The target was Immunity protein 51 of polymorphic toxin system.

Target sequence: MSYTLAFWSGGVDLDPADTYRRFGDTGAVDGVEPVDRQLVVQSFAERLPGWTWGGQFLTPPGVDPENGSPVFDVHLGEQLVEFVGYGMTGSAANAVIDAMRALGFRLYDPQTGERFE

Starting antibody Fv, numbered sequentially along each chain: VH: QVQLVESGGGVVQPGRSLRLSCAASGFKFNNVPMHWVRQAPGKGLEWVAVIAPNGDLKYSVDSVKGRFTISRDNSKNTLFLQMNSLRAEDTAVYYCAKVAEDPHVGNALDVWGQGTTVTVSS VL: QSVLTQPPSVSAAPGQKVTISCSGSSSSGRYDLLSWYQQLPGTAPKLLIYDYNSRPSGIPDRFSGSKSGTSTTLGITGLQTGDEADYYCGTRLRKYFNWVFGGGTKLTVL

Co-folded model of the target and the binder:
């Protein structure tokens, strides 16, 4: 029961589904911009106070007794940043999306194949 | 000073059970994933299991699925490995290891315990 | 069989350089960040290199890492007899959450 949010920047002329598949196959895609991983972590610390990193596991603050607490298994790759959310709420997902958009990344939803501006 | 100390190893017959413990100190135990890694005599390292910081997500190597259960008690800073239906091939030194707190280190295992020895022999 | 392949042994004289390769294959094509571990005789493993080429505090700069595609290399220069150990690469396969280690490389300093 997980939901994945994928992020990269650049590659604007590339087919998004094919690009995502190629990250899985080769790990790198020509035309996609590199990720500044330290900037991602720093930006999350500033924009999402109370969220806690444990390695690349990221946990929002708070507990919902009926739905549990979300946790994200985060891949901070060279060109792809990917959040696998367990127990992900709409508010936690939007927080991640907003923080990544502020850094110039565009969301790709692998579950639907939709690429967002 | 970060420290991990394993205990609970011993010599047991096949089919029996053991419970390993790993006492943690010097870091925020509940912030990081924890691992068990084992090493059979004269062999390389084999990852056994991982548990997420809050204890809700657990994964293990296929050869131990259904027999071993990783768990943690965050109030006591202690990691556990319940080992049931032990087999001769489970004979190894068992290490606990922590994931680095800093995400820039990735998921690297930055601190390891000294290990505890499990011998499964008839 | 290990997803990560290392030579079983390497050797060189004191003061020389050696390299240890770690080659991977994955049908998923995804690797998490790779790290190297040193295991001195009779001791627990110790983190030596993280994120392919970064050193933790206290690791001397004669230990280095590099990456090319899916292959990673640990380099050790100025070999000392105290470097005689087993060396392991390790990473996580993100799709399956499995952590994997290479088979290990025994370094002998002659």
């Amino acid at each position: 029961m997980s939901y994945t949010l994928a992020f990269w920047s650049g590659g604007v002329d590339l087919d998004p589904a094919d690009t995502y598949r190629r990250f899985g196959d080769t790990g790198a895609v020509d035309g996609v911009e590199p990720v500044d991983r330290q900037l991602v972590v720093q930006s999350f610390a500033e924009r999402l106070p109370g969220w806690t990193w444990g390695g690349q596991f990221l946990t929002p603050p708070g507990v919902d007794p009926e739905n549990g607490s979300p946790v994200f298994d985060v891949h901070l790759g060279e060109q792809l940043v990917e959040f696998v959310g367990y127990g992900m709420t709409g508010s936690a997902a939007n927080a991640v999306i907003d923080a990544m958009r502020a850094l110039g990344f565009r969301l790709y939803d692998p579950q639907t194949g939709e690429r967002f501006e | 000073q970060v420290q991990l100390v394993e205990s609970g190893g011993g010599v047991v017959q096949p089919g029996r059970s053991l419970r390993l413990s790993c006492a943690a100190s010097g870091f925020k135990f509940n912030n990081v994933p924890m691992h068990w890694v084992r090493q059979a005599p004269g062999k390389g390292l084999e990852w056994v299991a991982v548990i997420a910081p809050n204890g809700d997500l657990k994964y293990s190597v296929d050869s131990v699925k259904g027999r071993f259960t990783i768990s943690r008690d965050n109030s006591k800073n202690t990691l556990f490995l319940q080992m049931n239906s032990l087999r001769a091939e489970d004979t190894a030194v068992y290490y606990c290891a922590k994931v680095a707190e800093d995400p820039h280190v990735g998921n690297a295992l930055d601190v390891w315990g000294q290990g505890t020895t499990v011998t499964v022999s008839s | 069989q290990s997803v990560l392949t290392q030579p079983p042994s390497v050797s060189a004289a004191p003061g020389q350089k050696v390299t240890i390769s770690c080659s991977g294959s994955s049908s998923s094509g995804r690797y998490d960040l790779l790290s190297w571990y040193q295991q001195l005789p009779g001791t627990a493993p110790k983190l030596l290199i993280y994120d392919y080429n970064s050193r933790p505090s206290g690791i001397p700069d004669r230990f280095s890492g590099s990456k090319s595609g899916t292959s990673t290399t640990l380099g050790i220069t100025g070999l000392q007899t105290g470097d005689e150990a087993d060396y392991y690469c390790g990473t996580r396969l993100r799709k399956y959450f499995n952590w994997v280690f290479g088979g290990g490389t025994k370094l002998t300093v002659l």

All structures were computer models, and effects on binding were predicted from them rather than measured.

## Mutant 1

VH p.Tyr59Ser replaced a CDR-H2 ring that only grazed target Tyr86. With this swap, predicted binding held steady, and the starting design remained the reference. The serine made no lasting contact, suggesting that the ring contributed little in this pose.

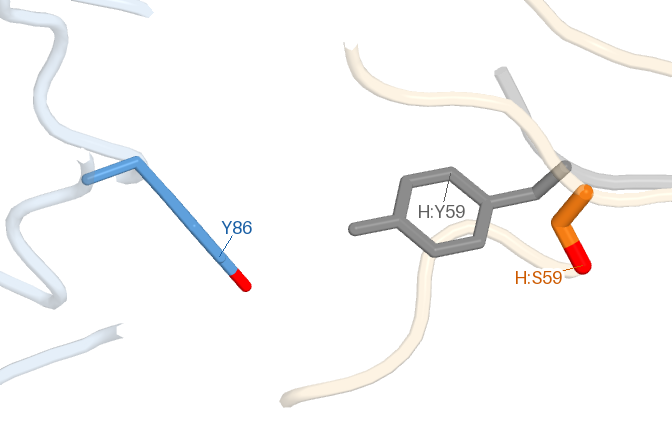
VH p.Tyr59Ser beside target Tyr86, with the old side chain gray, the new one orange and the target blue. Dashes in these pictures mark polar contacts in a single prediction; a bond that most other predictions lack is treated as absent in the text.

## Mutant 2

VH p.Gly106Lys came with VL p.Tyr31Leu and p.Asp32Glu. The glycine had brushed target Gly55 and Gln56, the aspartate had brushed target Gln56 and His75, and the tyrosine had no regular partner. The complex was predicted to bind far less tightly than the reference. No reliable pose emerged, so contacts could not explain the loss.

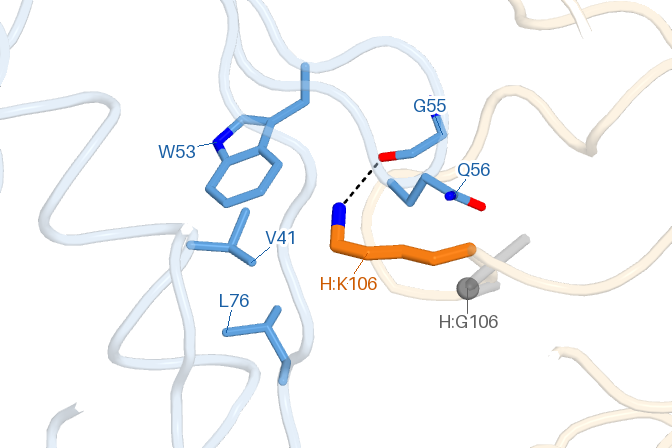
VH p.Gly106Lys with target Val41, Trp53, Gly55, Gln56 and Leu76.

## Mutant 3

VH p.Asn107Gly removed a hydrogen bond to the backbone of target Gln56. VL p.Ser28Pro changed a residue skimming target Gly24 and Asp25, and VL p.Asp51Glu lengthened the salt-bridge partner of target Arg37. Compared with the reference, the set was predicted to reduce affinity.

The glutamate kept the bridge and the proline met target Thr26, but the glycine hardly reached target Gln56, and VH Ala100 lost its backbone bond to target Gly55. A looser CDR-H3 may have been responsible.

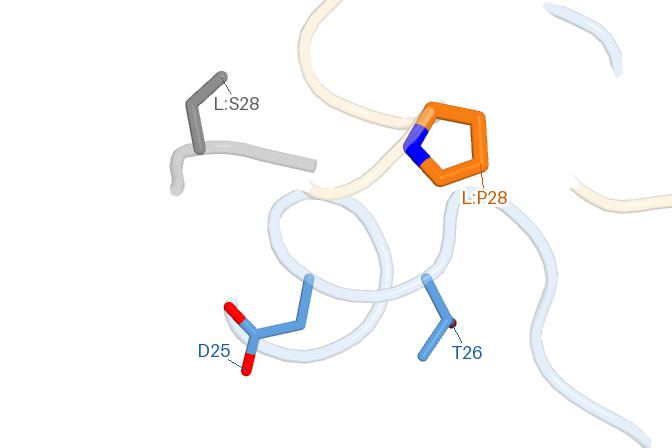
VL p.Ser28Pro near target Asp25 and Thr26, with the old binder laid onto the new pose.

## Mutant 4

VH p.Asn31Lys altered a residue resting on target Thr52. VL p.Gly29Pro and p.Arg30Gly altered, respectively, a backbone hydrogen bond and a faint contact with target Gly24. With these swaps, modelled binding stayed about level.

The pose shifted: the proline lay against target Gly27, CDR-H3 lost backbone bonds to target Gly55, and CDR-H2 gained packing on target Phe57. Gains and losses plausibly cancelled.

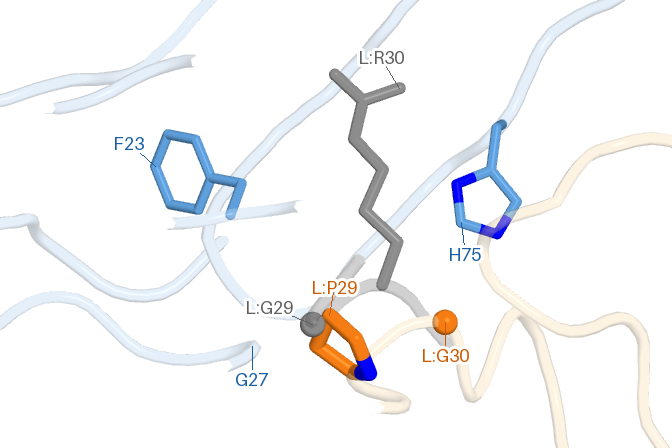
VL p.Gly29Pro and p.Arg30Gly near target Phe23, Gly27 and His75, with the old binder laid onto the new pose.

## Mutant 5

VH p.Asn107Val replaced the asparagine bonded to target Gln56, while VL p.Arg30Val replaced the arginine grazing target Gly24. This complex was predicted to bind more tightly than the reference, and the mutant took its place.

VH Val107 packed against target Gln56, whereas VL Val30 remained peripheral. In a shifted pose, VH Pro33, Pro53 and Leu57 gained packing on target Gly55, Gly54 and Phe57, respectively. That closer fit probably outweighed contacts lost by VH Asn31 and VL Phe97, though neither swap was tested alone.

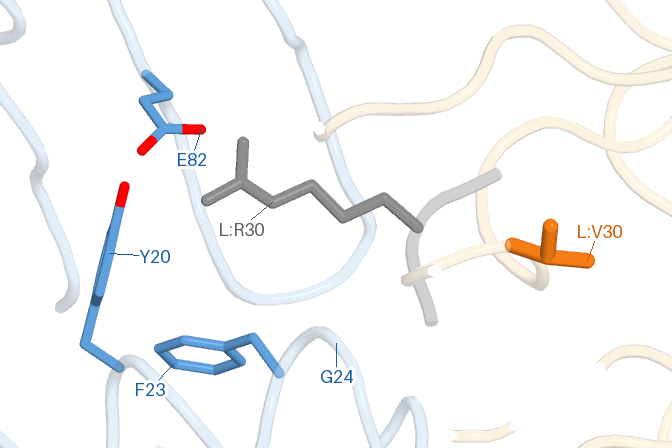
VL p.Arg30Val with target Tyr20, Phe23, Gly24 and Glu82.

## Mutant 6

VH p.Pro33Ala removed a CDR-H1 ring lying across target Gly54, Gly55 and Phe57. Relative to the reference, it was predicted to reduce affinity sharply. The alanine reached only the phenylalanine. Glycines leave their backbone exposed to close packing, and proline's compact, rigid ring apparently covered that surface as a methyl group could not.

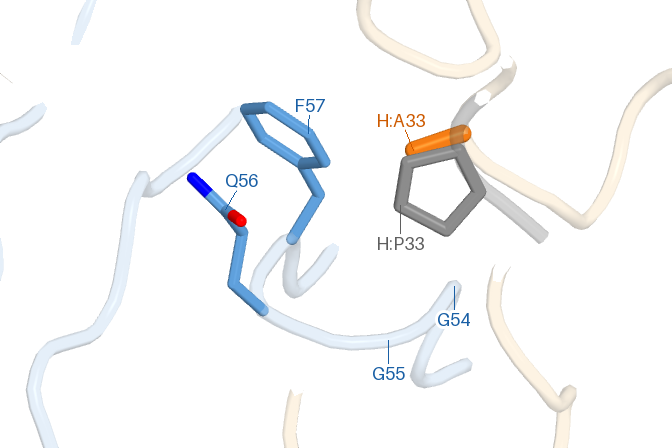
VH p.Pro33Ala beside target Gly54, Gly55, Gln56 and Phe57.

## Mutant 7

VH p.Ala52Tyr enlarged a residue touching target Phe57. VL p.Tyr31Leu changed one without a steady partner, and VL p.Leu33Tyr one just reaching target Arg37 and Leu76. With these swaps, predicted binding weakened.

VH Tyr52 hydrogen-bonded to target Asp73, and VL Tyr33 to target Gln56, His75 and the Leu76 backbone. However, VH Pro33 lost its packing, and VH Asp73 approached the like-charged target Glu66. The bulky rings may have made their contacts at the expense of more valuable ones.

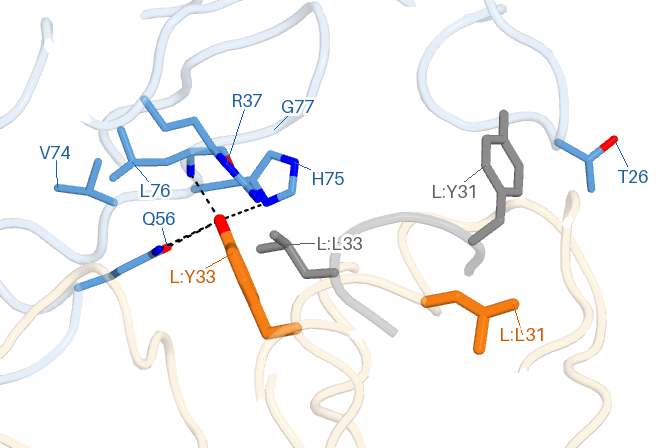
VL p.Leu33Tyr and p.Tyr31Leu with target residues including Arg37, Gln56, His75 and Leu76.

## Mutant 8

VH p.Asp56Asn and p.Gly106Phe changed residues that had no stable target contact, while VL p.Val30Arg restored the original residue at a position grazing target Gly24. The complex was predicted to bind more tightly, making this mutant the reference.

As the pose shifted, VH Phe106 settled among target Val41, Trp53, Gly55, Gln56, Val74 and Leu76, with a backbone hydrogen bond to the glutamine. VH Asn56 met target Val71. Burying an aromatic ring in a largely hydrophobic patch was a likely benefit, although that swap was not isolated.

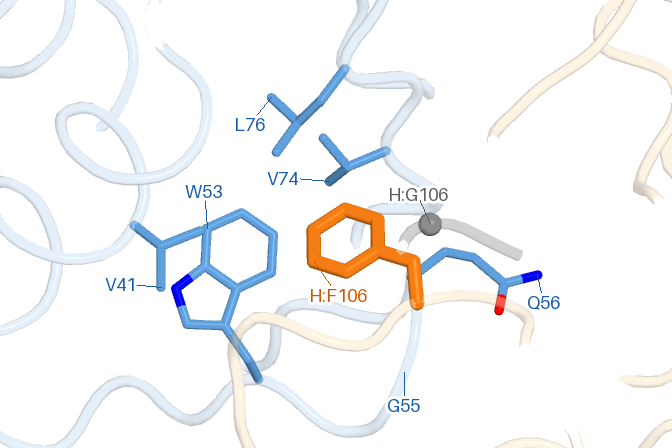
VH p.Gly106Phe among target Val41, Trp53, Gly55, Gln56, Val74 and Leu76.

## Mutant 9

VH p.Tyr59Val replaced a ring that by now lay on target Phe57 and Asp73 and hydrogen-bonded to target Asp73 and Tyr86. VL p.Gly29Lys replaced a glycine skimming target Phe23, Gly27 and His75. Against the reference, the pair was predicted to reduce affinity greatly.

Neither new residue held a contact, and VH Asn56 and Leu57 left target Val71. The tyrosine, dispensable in the starting pose, had probably become important in this one, though the lysine may also have hurt.

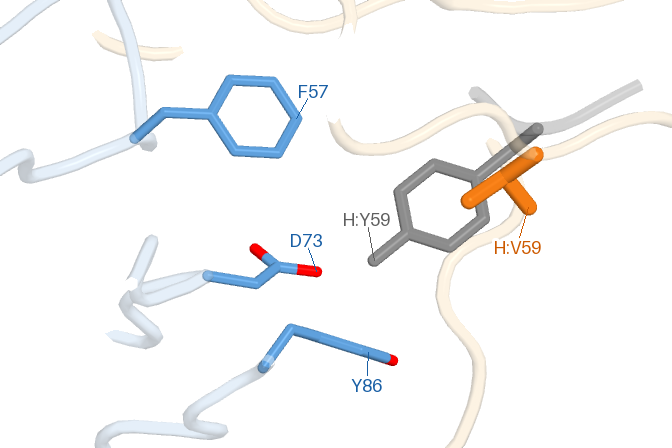
VH p.Tyr59Val beside target Phe57, Asp73 and Tyr86.

## Mutant 10

VL p.Phe97Arg replaced a CDR-L3 ring resting against target Asp73 and Val84. With this swap, predicted binding improved, and the mutant became the reference.

The arginine kept the valine contact and formed a salt bridge with the aspartate. Elsewhere, VL Arg30 gained a backbone bond to target Phe23. Arginine likely suited this acidic site because its long stem could still pack while its tip supplied the opposite charge.

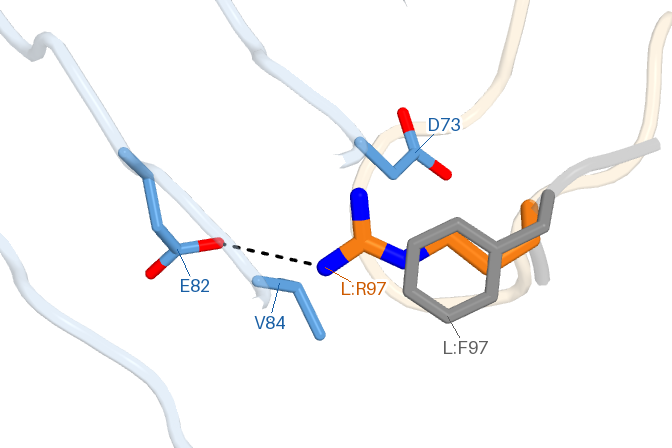
VL p.Phe97Arg with target Asp73, Glu82 and Val84.

## Mutant 11

VH p.Pro33Ala again removed the ring covering target Gly54, Gly55 and Phe57. VL p.Arg97Phe removed the new bridge to target Asp73, and VL p.Trp99Phe shrank a residue touching target Gln56. The complex was predicted to bind much less tightly than the reference.

The alanine missed both glycines, VL Phe97 offered only packing, and VL Phe99 had no steady partner. Earlier single swaps had favored both the proline and the arginine, so their removal probably explained much of the decline.

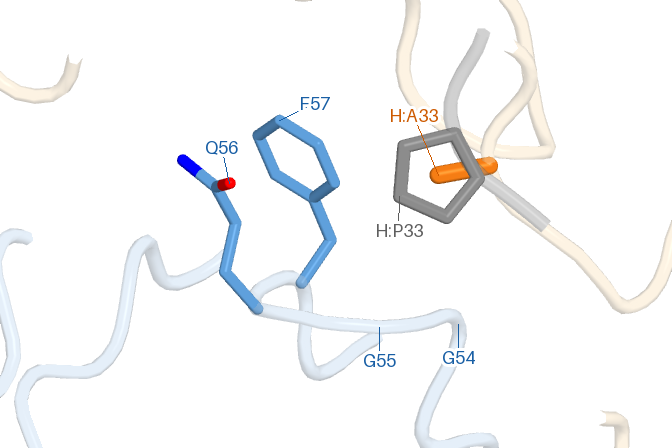
VH p.Pro33Ala with the target stretch from Gly54 to Phe57.

## Mutant 12

VH p.Tyr59Val removed the hydroxyl bonded to target Asp73 and Tyr86, VH p.Phe106Trp enlarged the ring in the hydrophobic patch, and VL p.Asp32Arg replaced a hydrogen-bond partner of target His75. Compared with the reference, the combination was predicted to reduce affinity steeply.

The tryptophan occupied the patch but lacked the backbone bond to target Gln56, while the valine and arginine made no lasting contacts. Lost hydrogen bonds were a plausible cause, and the tryptophan's own effect remained unresolved.

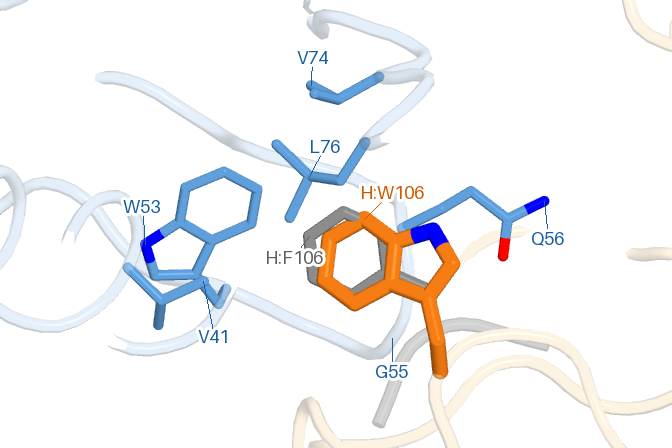
VH p.Phe106Trp among target Val41, Trp53, Gly55, Gln56, Val74 and Leu76.

## Mutant 13

VH p.His104Thr changed a CDR-H3 residue that leaned on target Gln38 and Val41 and hydrogen-bonded to the former. With threonine, computed binding held steady, and the reference was kept. Both packing contacts survived without the hydrogen bond, suggesting that packing mattered more here. VH Phe106 lost its backbone bond, perhaps offset by VH Pro103 reaching target Val41.

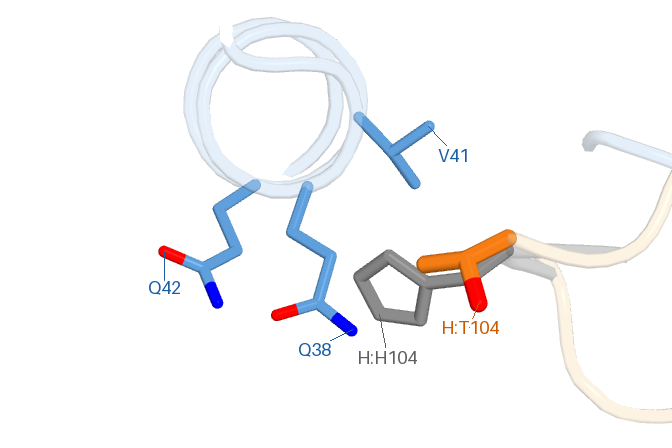
VH p.His104Thr beside target Gln38, Val41 and Gln42.

## Mutant 14

VL p.Ser28Thr added a methyl group to a CDR-L1 residue hydrogen-bonded to target Gln79 and the Gly27 backbone. The complex was predicted to bind about as tightly as the reference, which stayed in place. The threonine retained the backbone bond and exchanged the glutamine contact for packing on target Gly27 and Ala28, apparently an even trade.

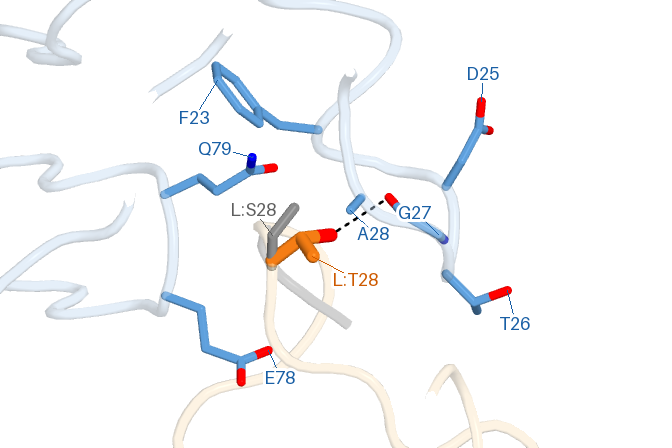
VL p.Ser28Thr with target residues including Gly27, Ala28 and Gln79.

## Mutant 15

VL p.Asp32Gln replaced the aspartate hydrogen-bonded to target His75. Relative to the reference, it was predicted to reduce affinity. The glutamine touched the histidine without bonding to it, and contacts with target Val74 and Phe23 were lost elsewhere. The short acidic side chain may have helped seat the surrounding loops.

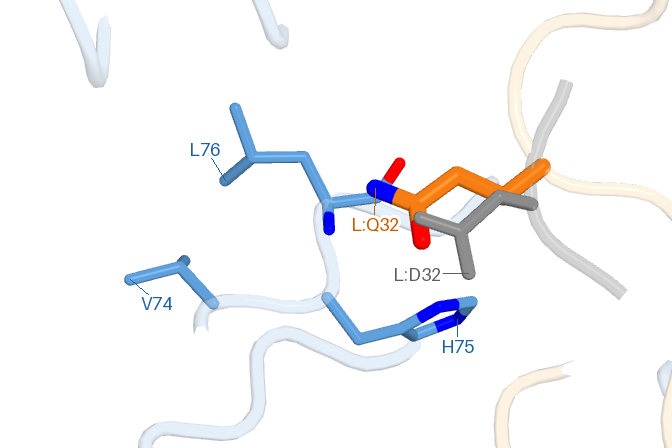
VL p.Asp32Gln beside target Val74, His75 and Leu76.

## Mutant 16

VH p.Pro33Ile replaced the ring on target Gly54, Gly55 and Phe57, and VL p.Asp51Gly removed the salt bridge to target Arg37. With these swaps, predicted binding weakened greatly. The pose was too uncertain to assign new contacts, and either swap could have been responsible.

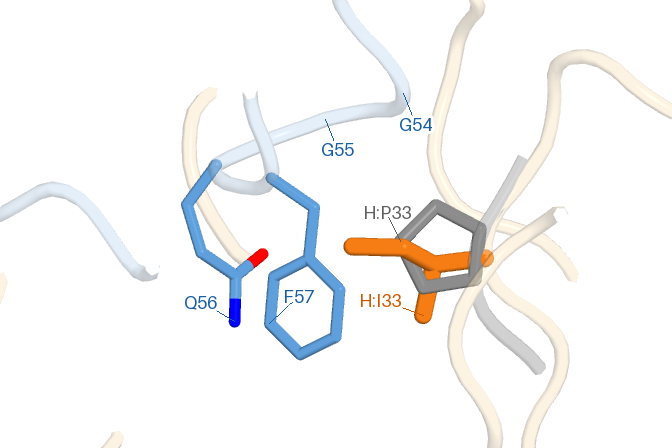
VH p.Pro33Ile with target Gly54, Gly55, Gln56 and Phe57.

## What the predictions favored

Mutant 10 was the best overall, with a confidently modelled interface and far better predicted binding than the start. It carried VH p.Asp56Asn, p.Gly106Phe and p.Asn107Val, together with VL p.Phe97Arg.

Final sequence: VH: QVQLVESGGGVVQPGRSLRLSCAASGFKFNNVPMHWVRQAPGKGLEWVAVIAPNGNLKYSVDSVKGRFTISRDNSKNTLFLQMNSLRAEDTAVYYCAKVAEDPHVFVALDVWGQGTTVTVSS VL: QSVLTQPPSVSAAPGQKVTISCSGSSSSGRYDLLSWYQQLPGTAPKLLIYDYNSRPSGIPDRFSGSKSGTSTTLGITGLQTGDEADYYCGTRLRKYRNWVFGGGTKLTVL

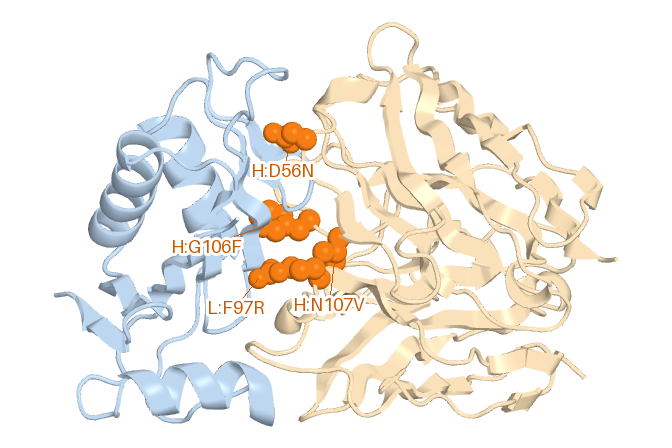
The whole final complex, with the target pale blue, the binder pale orange and side chains differing from the start as orange spheres.

In VH, the predictions favored close packing: Pro33 over target Gly54, Gly55 and Phe57, and Phe106 in the hydrophobic patch around target Trp53, Val74 and Leu76. In the later pose, they also appeared to favor the ring and hydroxyl of VH Tyr59 beside target Asp73 and Tyr86.

In VL, the favored design offered complementary polar groups. VL Arg92 and Arg97 paired with target Asp73, VL Arg94 with target Glu82, VL Lys67 with target Glu78, VL Asp51 with target Arg37, and VL Asp32 with target His75. Threonine was tolerated in place of VH His104 or VL Ser28.

The clearest things to avoid were trimming VH Pro33 to alanine, returning VL Arg97 to phenylalanine and exchanging VL Asp32 for glutamine. Added bulk at VH Ala52 and VL Leu33, tested only in combination, was also disfavored, probably because its new contacts did not repay the loss of the proline's packing.